# Design review: a nanobody against a putative quinol monooxygenase

The target was a putative bacterial quinol monooxygenase.

Target sequence: MSSDNQAITVLGQVRAKARHEADVRAGLQALIEPARLESGCISYEMFEDVEHTGSFYFVEEWESQSALHLHVKRLQPHMNKILPMLSQQLQISVIRPPE

Starting nanobody, numbered sequentially along the chain: QVQLQESGGGLVQAGGSLRLSCAASGYTISNLNIGWYRQAPGKEREFVAAIYTLDITFYADSVKGRFTISRDNAKNTVYLQMNSLKPEDTAVYYCAANIILDLDKTYWGQGTQVTVSS

Here is the predicted structure of the unmutated complex.
């Protein structure tokens, strides 16, 4: 395992149930500014799929694995409201630039 | 493809504990997003818990503090430890997996019945 001092890039993927797209979009959008203010957040960007309304992507950078884990802990109460409105499992992946 | 086999369900008194297992084959669990769902008769299937890379976990409000999801990569297995069980936890429990970066196909286990008597 890499040291905890390495920056981590995360891809999140979220797909809303039909009729819940606006609620999910709004709920996810509300997370952006607070996340950007968290200690250890390098960047936090949200995108919507141009071909699939209600499909959202997050590209996030965190200074460390510890910073990411703290963010996830703070995220839990907000995601609990959103999770029932999703049509697919929430997806979280760690990614990096190719070498 | 990915095959999931659940075990550990059964009948238990309220306040008791059970441990569910979801054994994966055909793919390593480190490349899967794995979650537990449950469905009671006449109700929609609902999210229970999920485990992701870096041991990131999410729990439904109804089970938080009572259930713990974990994994053992050596056994290619995900567990759901269920403590302080309540009659409202009675349901068929399913594990589900998606291959990382693939939202188009979800693999499901056969389900295991959990019944909590008062």
């Amino acid at each position: 395992m890499s040291s905890d001092n390495q920056a981590i890039t995360v891809l999140g993927q979220v797909r809303a149930k039909a009729r819940h797209e606006a609620d999910v979009r709004a709920g996810l959008q509300a997370l952006i500014e607070p996340a950007r203010l968290e200690s250890g957040c390098i960047s936090y960007e949200m995108f919507e799929d141009v071909e699939h309304t209600g499909s959202f992507y997050f590209v996030e950078e965190w200074e460390s694995q510890s910073a990411l884990h703290l963010h996830v802990k703070r995220l839990q109460p907000h995601m609990n409201k959103i999770l029932p409105m999703l049509s697919q499992q929430l997806q979280i992946s760690v990614i990096r630039p190719p070498e | 493809q990915v095959q999931l086999q659940e075990s550990g369900g059964g009948l238990v008194q309220a306040g008791g504990s059970l441990r569910l297992s979801c054994a994966a084959s055909g793919y390593t669990i480190s490349n899967l997003n794995i979650g537990w769902y449950r469905q009671a008769p006449g109700k929609e299937r609902e999210f229970v818990a999920a485990i992701y890379t870096l041991d990131i976990t999410f729990y439904a409000d109804s089970v938080k503090g009572r259930f713990t999801i974990s994994r053992d990569n050596a056994k290619n297995t995900v567990y759901l430890q269920m403590n302080s069980l309540k009659p409202e936890d009675t349901a068929v429990y399913y594990c589900a997996a998606n291959i990382i970066l693939d939202l188009d196909k979800t693999y499901w286990g056969q389900g295991t019945q959990v019944t909590v008597s008062s």

All structures were computer models, and every effect on binding was predicted from them rather than measured.

## Y52Q and A96Q

Together, Y52Q in CDR2 and A96Q in CDR3 were predicted to be neutral. The binder's Tyr52 had lain against target Leu90, Gln91 and Ile92 and hydrogen-bonded to the Leu90 backbone. Glutamine packed only against Leu90 but bonded to the backbones of both Leu90 and Ile92, while the binder's Gln96 and Tyr37 gained hydrogen bonds to target Gln89. The new bonds may have offset the lost ring packing. The starting design remained the parent sequence.

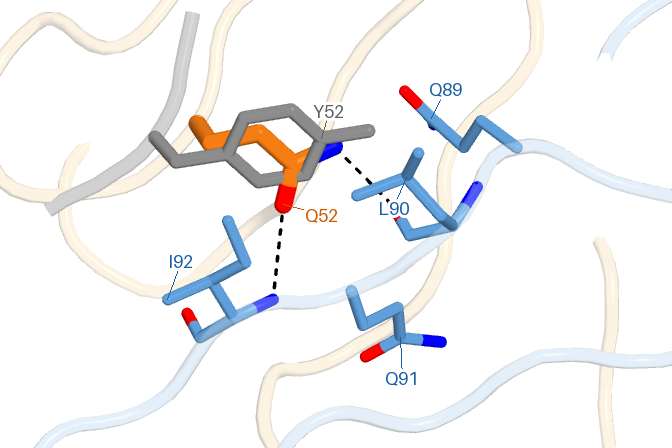
Y52Q, with the old side chain in gray, the new one in orange, and target Gln89, Leu90, Gln91 and Ile92 in blue. Only one of the repeated predictions is pictured each time, with dashes for its possible hydrogen bonds; a bond that most other predictions lack is treated as absent in the text.

## T53S and I56V

The CDR2 changes T53S and I56V left predicted affinity about the same. Serine settled against target Val94, which threonine had only grazed, while the shorter valine held on to target Leu68 and Val72 but no longer reached Ile92. Gains and losses in packing plausibly cancelled, and neither change was kept.

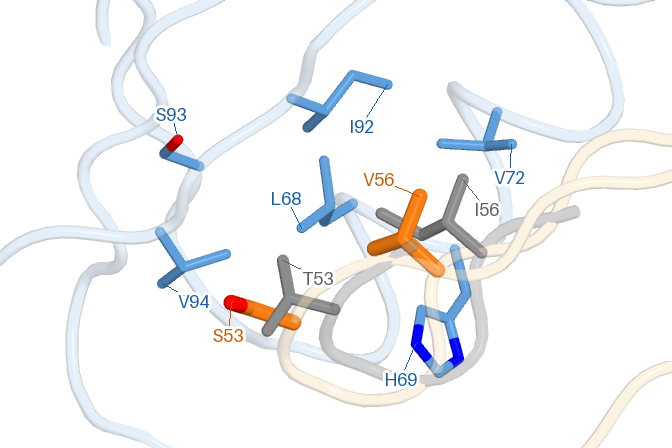
I56V and T53S with target Leu68, Val72, Ile92 and Val94.

## Y52D and I99R

Predicted affinity fell sharply with Y52D and the CDR3 change I99R. The variant could not be placed reliably on the target, so its contacts were unknown. Aspartate would offer little of the binder tyrosine's packing against target Leu90 and Ile92, but arginine, replacing an isoleucine that only brushed target Gln91, could also have contributed. Both were discarded.

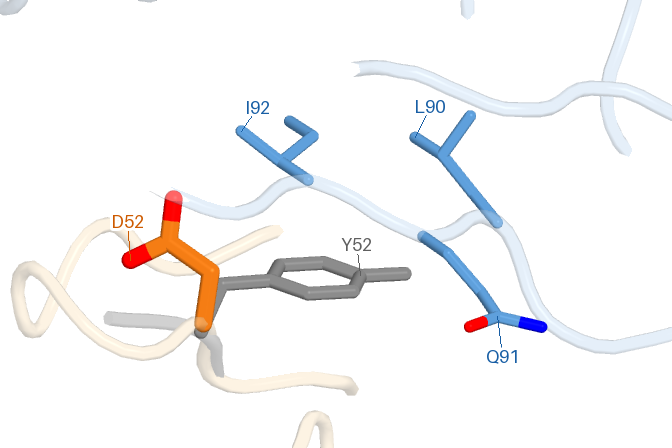
Y52D beside target Leu90, Gln91 and Ile92.

## I34N and Y52R

The variant combining I34N in CDR1 with Y52R was predicted to be strongly deleterious and was dropped. It too lacked a dependable bound model. Arginine may have suited the partly hydrophobic site of binder Tyr52 poorly. Binder Ile34 had scarcely met target Gln89, but this position usually faces the nanobody's core, where asparagine could disturb the fold.

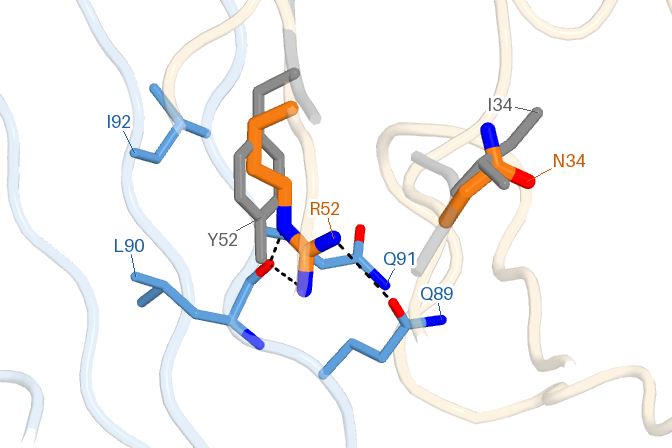
Y52R and I34N near target Gln89, Leu90, Gln91 and Ile92.

## F58M

F58M, in CDR2, was predicted to be beneficial. Phenylalanine had packed against target Val72, Gln76, Met79 and Leu83 on a helical surface, and against Leu90 and Ile92. Methionine gave up Leu83 and Ile92 but kept the rest. Elsewhere, binder Ile56 gained packing with target His69, and binder Asp61 lost packing with target Asn80. A flexible hydrophobic chain may have fitted this site more comfortably than a rigid ring. The variant became the parent sequence.

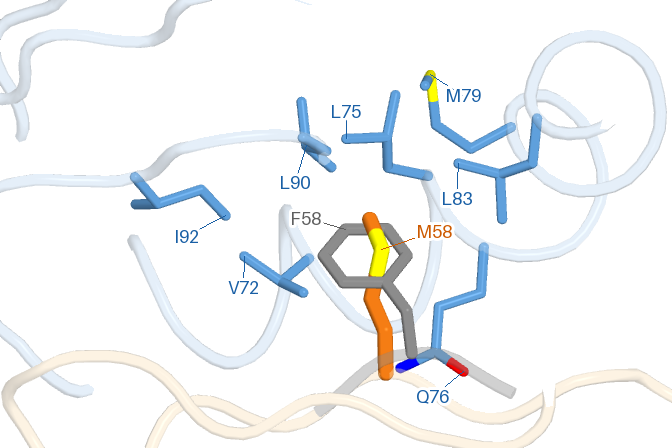
F58M among target Val72, Leu75, Gln76, Met79, Leu83, Leu90 and Ile92.

## I100S

On its own, the CDR3 change I100S was predicted to be neutral. Serine, like isoleucine, only skimmed target Gln91 and Ser93, suggesting that hydrophobic bulk contributed little here. Binder Tyr52 and Leu103 lost some contacts without evident net cost. The parent sequence stood.

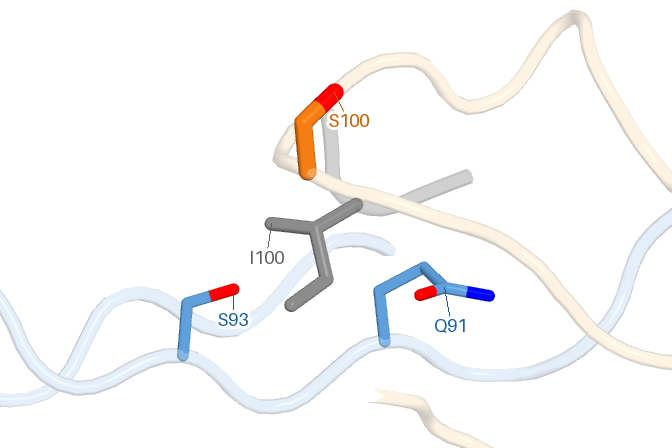
I100S near target Gln91 and Ser93.

## Y52G and L103I

Pairing Y52G with the CDR3 change L103I caused a large fall in predicted affinity, and no trustworthy complex emerged. Glycine removed the binder's Tyr52 side chain entirely, while isoleucine altered the branching of a leucine that had rested against target Gln13, Arg15 and Gln91. Either could have spoiled the fit, and neither was retained.

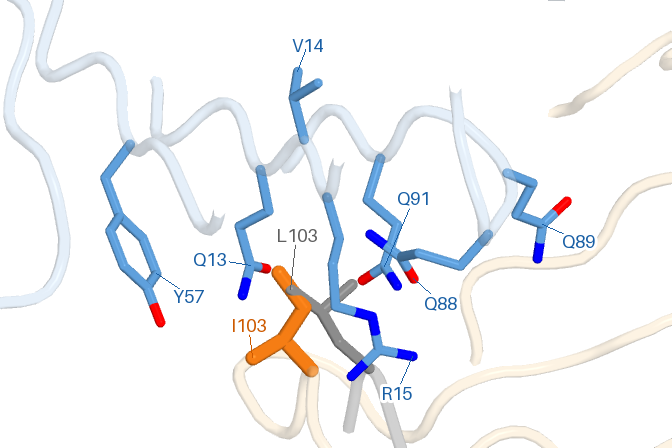
L103I with target Gln13, Arg15, Gln88 and Gln91.

## Y52L and D104R

Y52L with D104R, in CDR3, was predicted to be strongly deleterious. Of the tyrosine's contacts, leucine preserved only the packing against target Ile92. Binder Asp104 had formed a salt bridge with target Arg15, whereas arginine carried the same charge as that partner and merely grazed target Gln88. Binder Ala96 and Asn98 also lost their hydrogen bonds to target Gln89. A new salt bridge from binder Glu44 to target Lys17 apparently could not compensate, and the variant was set aside.

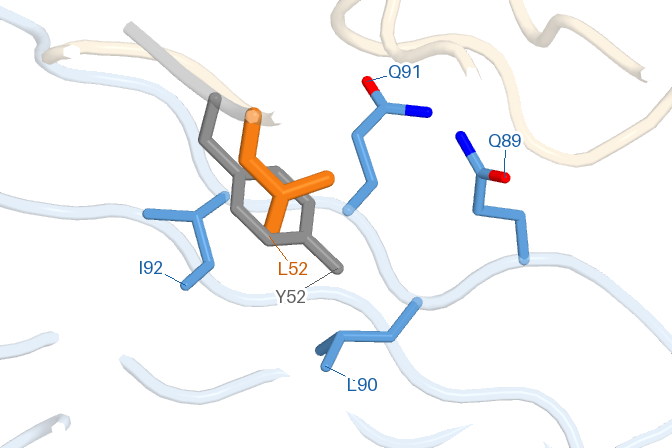
Y52L beside target Gln89, Leu90, Gln91 and Ile92.

## L101N and D104Y

Predicted affinity fell when CDR3 carried L101N and D104Y. Asparagine hydrogen-bonded to target Gln13 and, through its backbone, to Gln91, where leucine had made only marginal contact with Leu11 and Gln13. Tyrosine replaced the salt bridge to target Arg15 with packing alone. Losing the charge pair was a plausible cause, though the changes were not tested separately. Neither was kept.

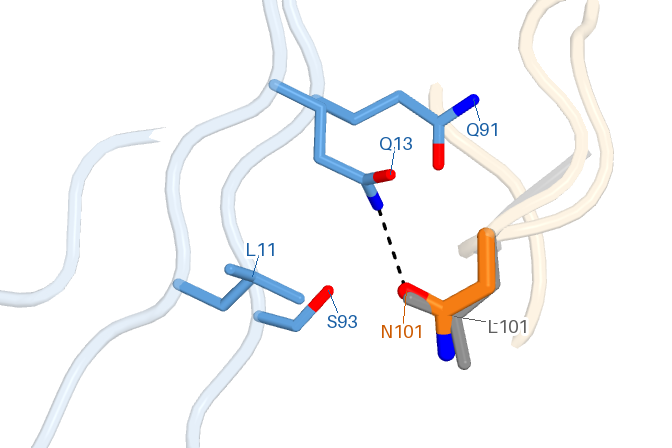
L101N with target Leu11, Gln13, Gln91 and Ser93.

## A96P

A96P was predicted to be neutral and was not adopted. Proline preserved alanine's backbone hydrogen bond to target Gln89 and added packing against it. As glutamine had also been tolerated here alongside Y52Q, this binder position seemed fairly indifferent to its side chain.

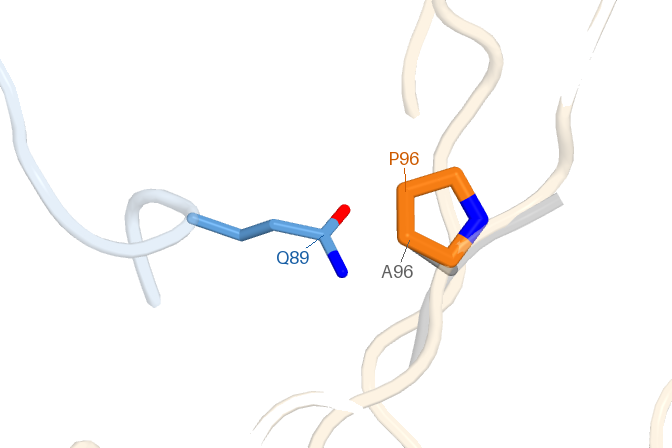
A96P next to target Gln89.

## T53D and I100S

With T53D and I100S together, predicted affinity rose. Aspartate retained threonine's packing against target Ser93 and Val94 and added a hydrogen bond to the Val94 backbone. Binder Ser100 now bonded to target Ser93, while binder Tyr52 lost its bond to target Leu90. Because I100S alone had been neutral, the gain probably depended on aspartate, alone or with the serine; a carboxylate is a good acceptor for an exposed backbone amide on a strand. Both changes entered the parent sequence.

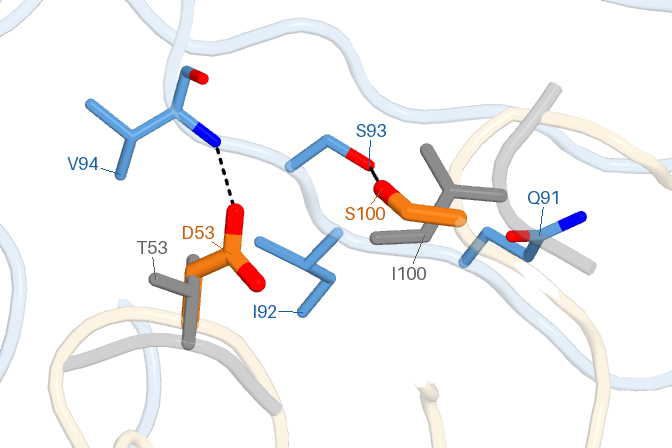
T53D and I100S along target Gln91, Ile92, Ser93 and Val94.

## L101F

L101F made little difference to predicted affinity. Phenylalanine kept leucine's backbone hydrogen bond to target Gln91 and added packing against Leu11, Ser93 and Ile95. However, binder Ser100 lost its bond to target Ser93, which may have cancelled the gain. The parent sequence was unchanged.

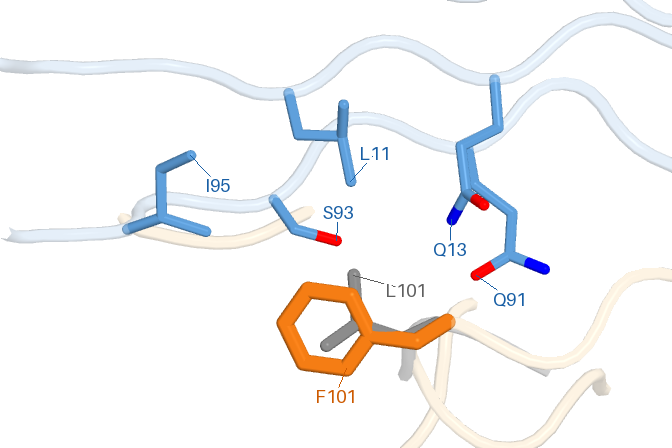
L101F with target Leu11, Gln91, Ser93 and Ile95.

## N33T

The CDR1 change N33T was predicted to be beneficial. Asparagine had sat loosely near target Gln89 and Gln91 through Ser93, whereas threonine hydrogen-bonded to Gln91. Its branched side chain may have held the hydroxyl in a favorable orientation. The gain came despite loss of the bond between binder Ser100 and target Ser93, and N33T was carried forward.

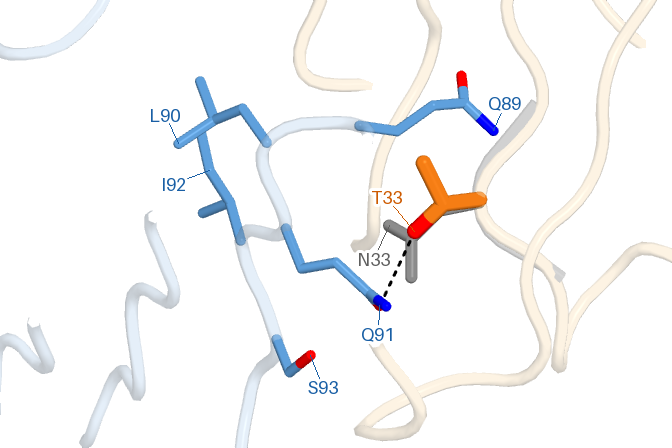
N33T alongside target residues Gln89 through Ser93.

## N98Y and L103E

A steep drop in predicted affinity followed the CDR3 changes N98Y and L103E, and the binding geometry was left unresolved. In the parent sequence, Asn98 had hydrogen-bonded to target Gln89, and Leu103 had packed against target Gln13, Arg15 and Gln91. Tyrosine may have been too bulky, or glutamate a poor substitute for nonpolar packing despite the nearby arginine. Both were discarded.

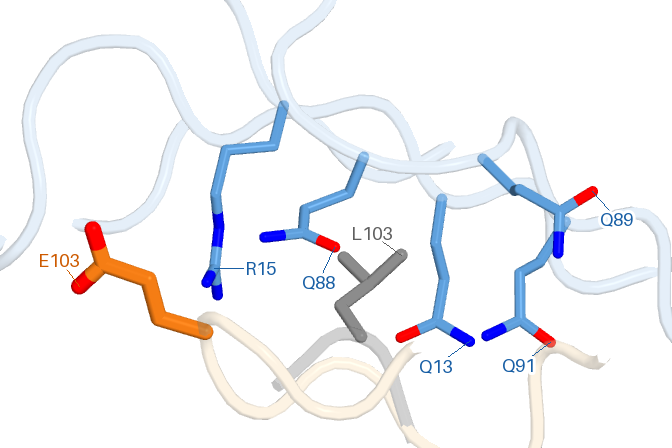
L103E laid onto the parent's pose, with target Gln13, Arg15, Gln88, Gln89 and Gln91.

## K105R

K105R, in CDR3, was predicted to be neutral. Neither side chain made lasting contact with the target, and the charge was conserved. The parent sequence kept its lysine.

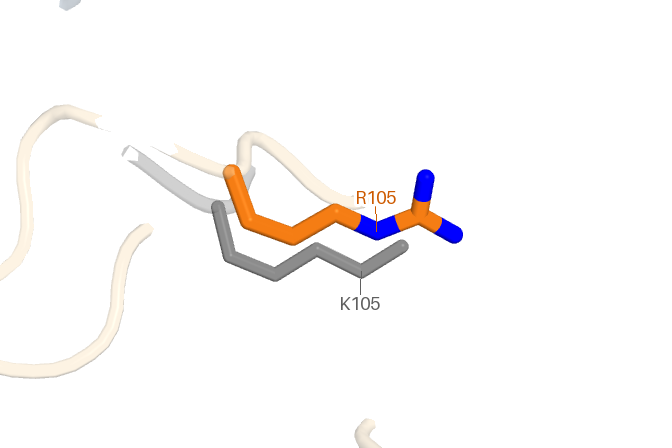
K105R, with no target residue close enough to be drawn.

## T33S

Predicted affinity fell with T33S. Threonine's hydrogen bond to target Gln91 gave way to a backbone bond to Gln89. Binder Asp53 and Ala96 lost contacts with target Ser93 and Gln89 respectively, although binder Tyr52 and Asn98 gained others. Since serine also has a hydroxyl, threonine's methyl group probably helped set the local geometry. Threonine was retained.

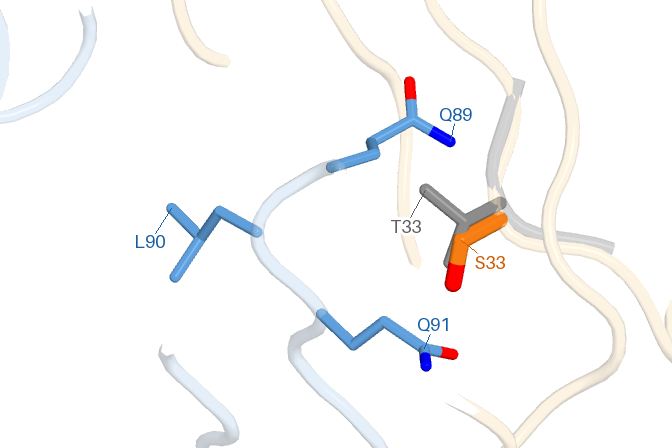
T33S near target Gln89, Leu90 and Gln91.

## L101F with Thr33 in the binder

In the parent sequence that now carried Thr33, L101F was predicted to be beneficial. As before, the ring added packing against target Leu11, Ser93 and Ile95, a largely hydrophobic patch, and the backbone bond to Gln91 survived. This time binder Ser100 had no bond to target Ser93 left to lose, which may explain the different outcome. L101F joined the parent sequence.

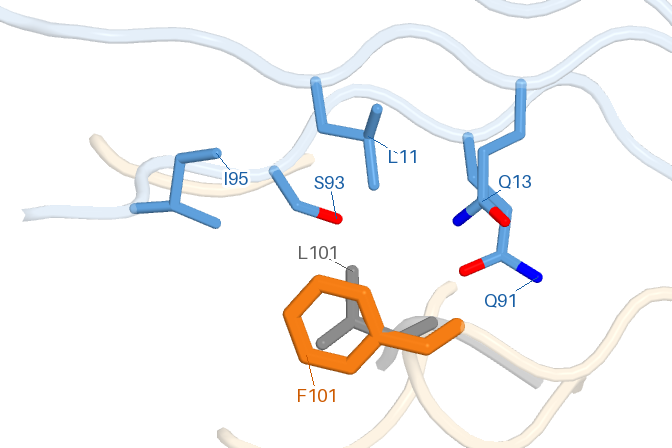
L101F beside target Leu11, Gln13, Gln91, Ser93 and Ile95.

## G35S

G35S, in CDR1, was predicted to be deleterious. Glycine's backbone hydrogen bond to target Gln89 was replaced by one from the serine side chain, and binder Tyr37 lost its own bond to Gln89. Even a small side chain may have crowded that glutamine, and the change was not kept.

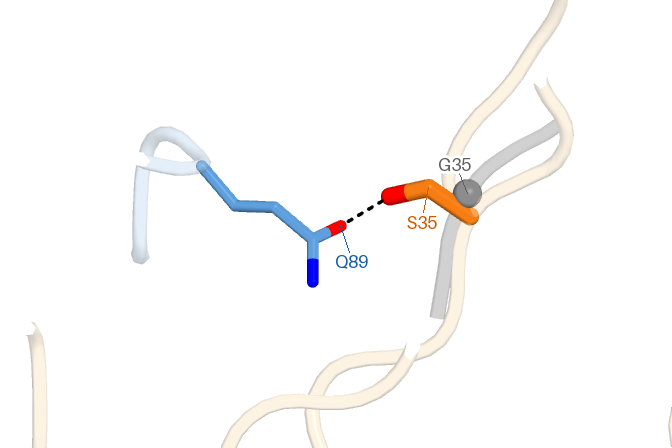
G35S next to target Gln89.

## N33T, T53D, F58M, I100S and L101F combined

The best design carried these five changes, and its predicted affinity was far above that of the starting nanobody.

Final sequence: QVQLQESGGGLVQAGGSLRLSCAASGYTISNLTIGWYRQAPGKEREFVAAIYDLDITMYADSVKGRFTISRDNAKNTVYLQMNSLKPEDTAVYYCAANISFDLDKTYWGQGTQVTVSS

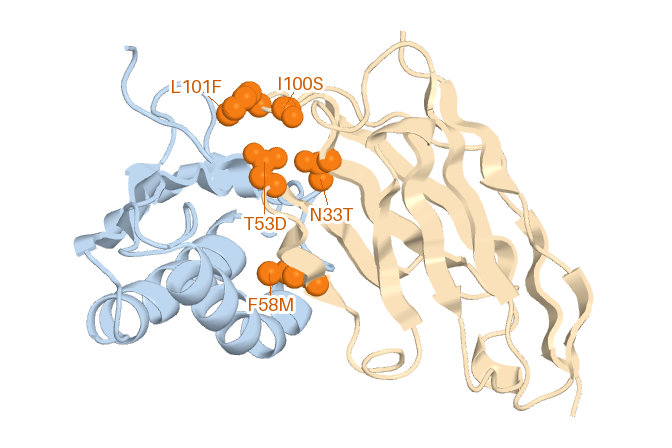
The whole final complex, with the target in pale blue, the binder in pale orange, and side chains that differ from the start as orange spheres.

In the confidently modelled final complex, CDR2 spanned the target's helical surface and neighboring strand, with binder Leu54 and Ile56 supplying nonpolar packing. Here the predictions favored a flexible methionine at binder position 58 and, alongside Ser100, an aspartate at 53 that reached the target's Val94 backbone. They also supported keeping binder Tyr52. Only the variant with glutamine there held level, although every replacement came with a second change.

Around target Gln89 and Gln91, the predictions favored threonine at binder position 33 and glycine at 35, with Tyr37 and Asn98 as hydrogen-bond partners. Binder Thr33 ended up packing against target Gln89 rather than bonding to Gln91, so its shape may have mattered more than that bond.

In CDR3, they favored an aromatic residue at 101 against target Leu11 and Ile95, once binder Thr33 was present. Less directly, they supported leucine at 103 and an acidic residue at 104 facing target Arg15. The binder changes to avoid were serine at 33 or 35 and, on the evidence of paired changes only, charge, glycine or leucine at 52, bulk at 98, replacement of Leu103, and loss of the Asp104 salt bridge.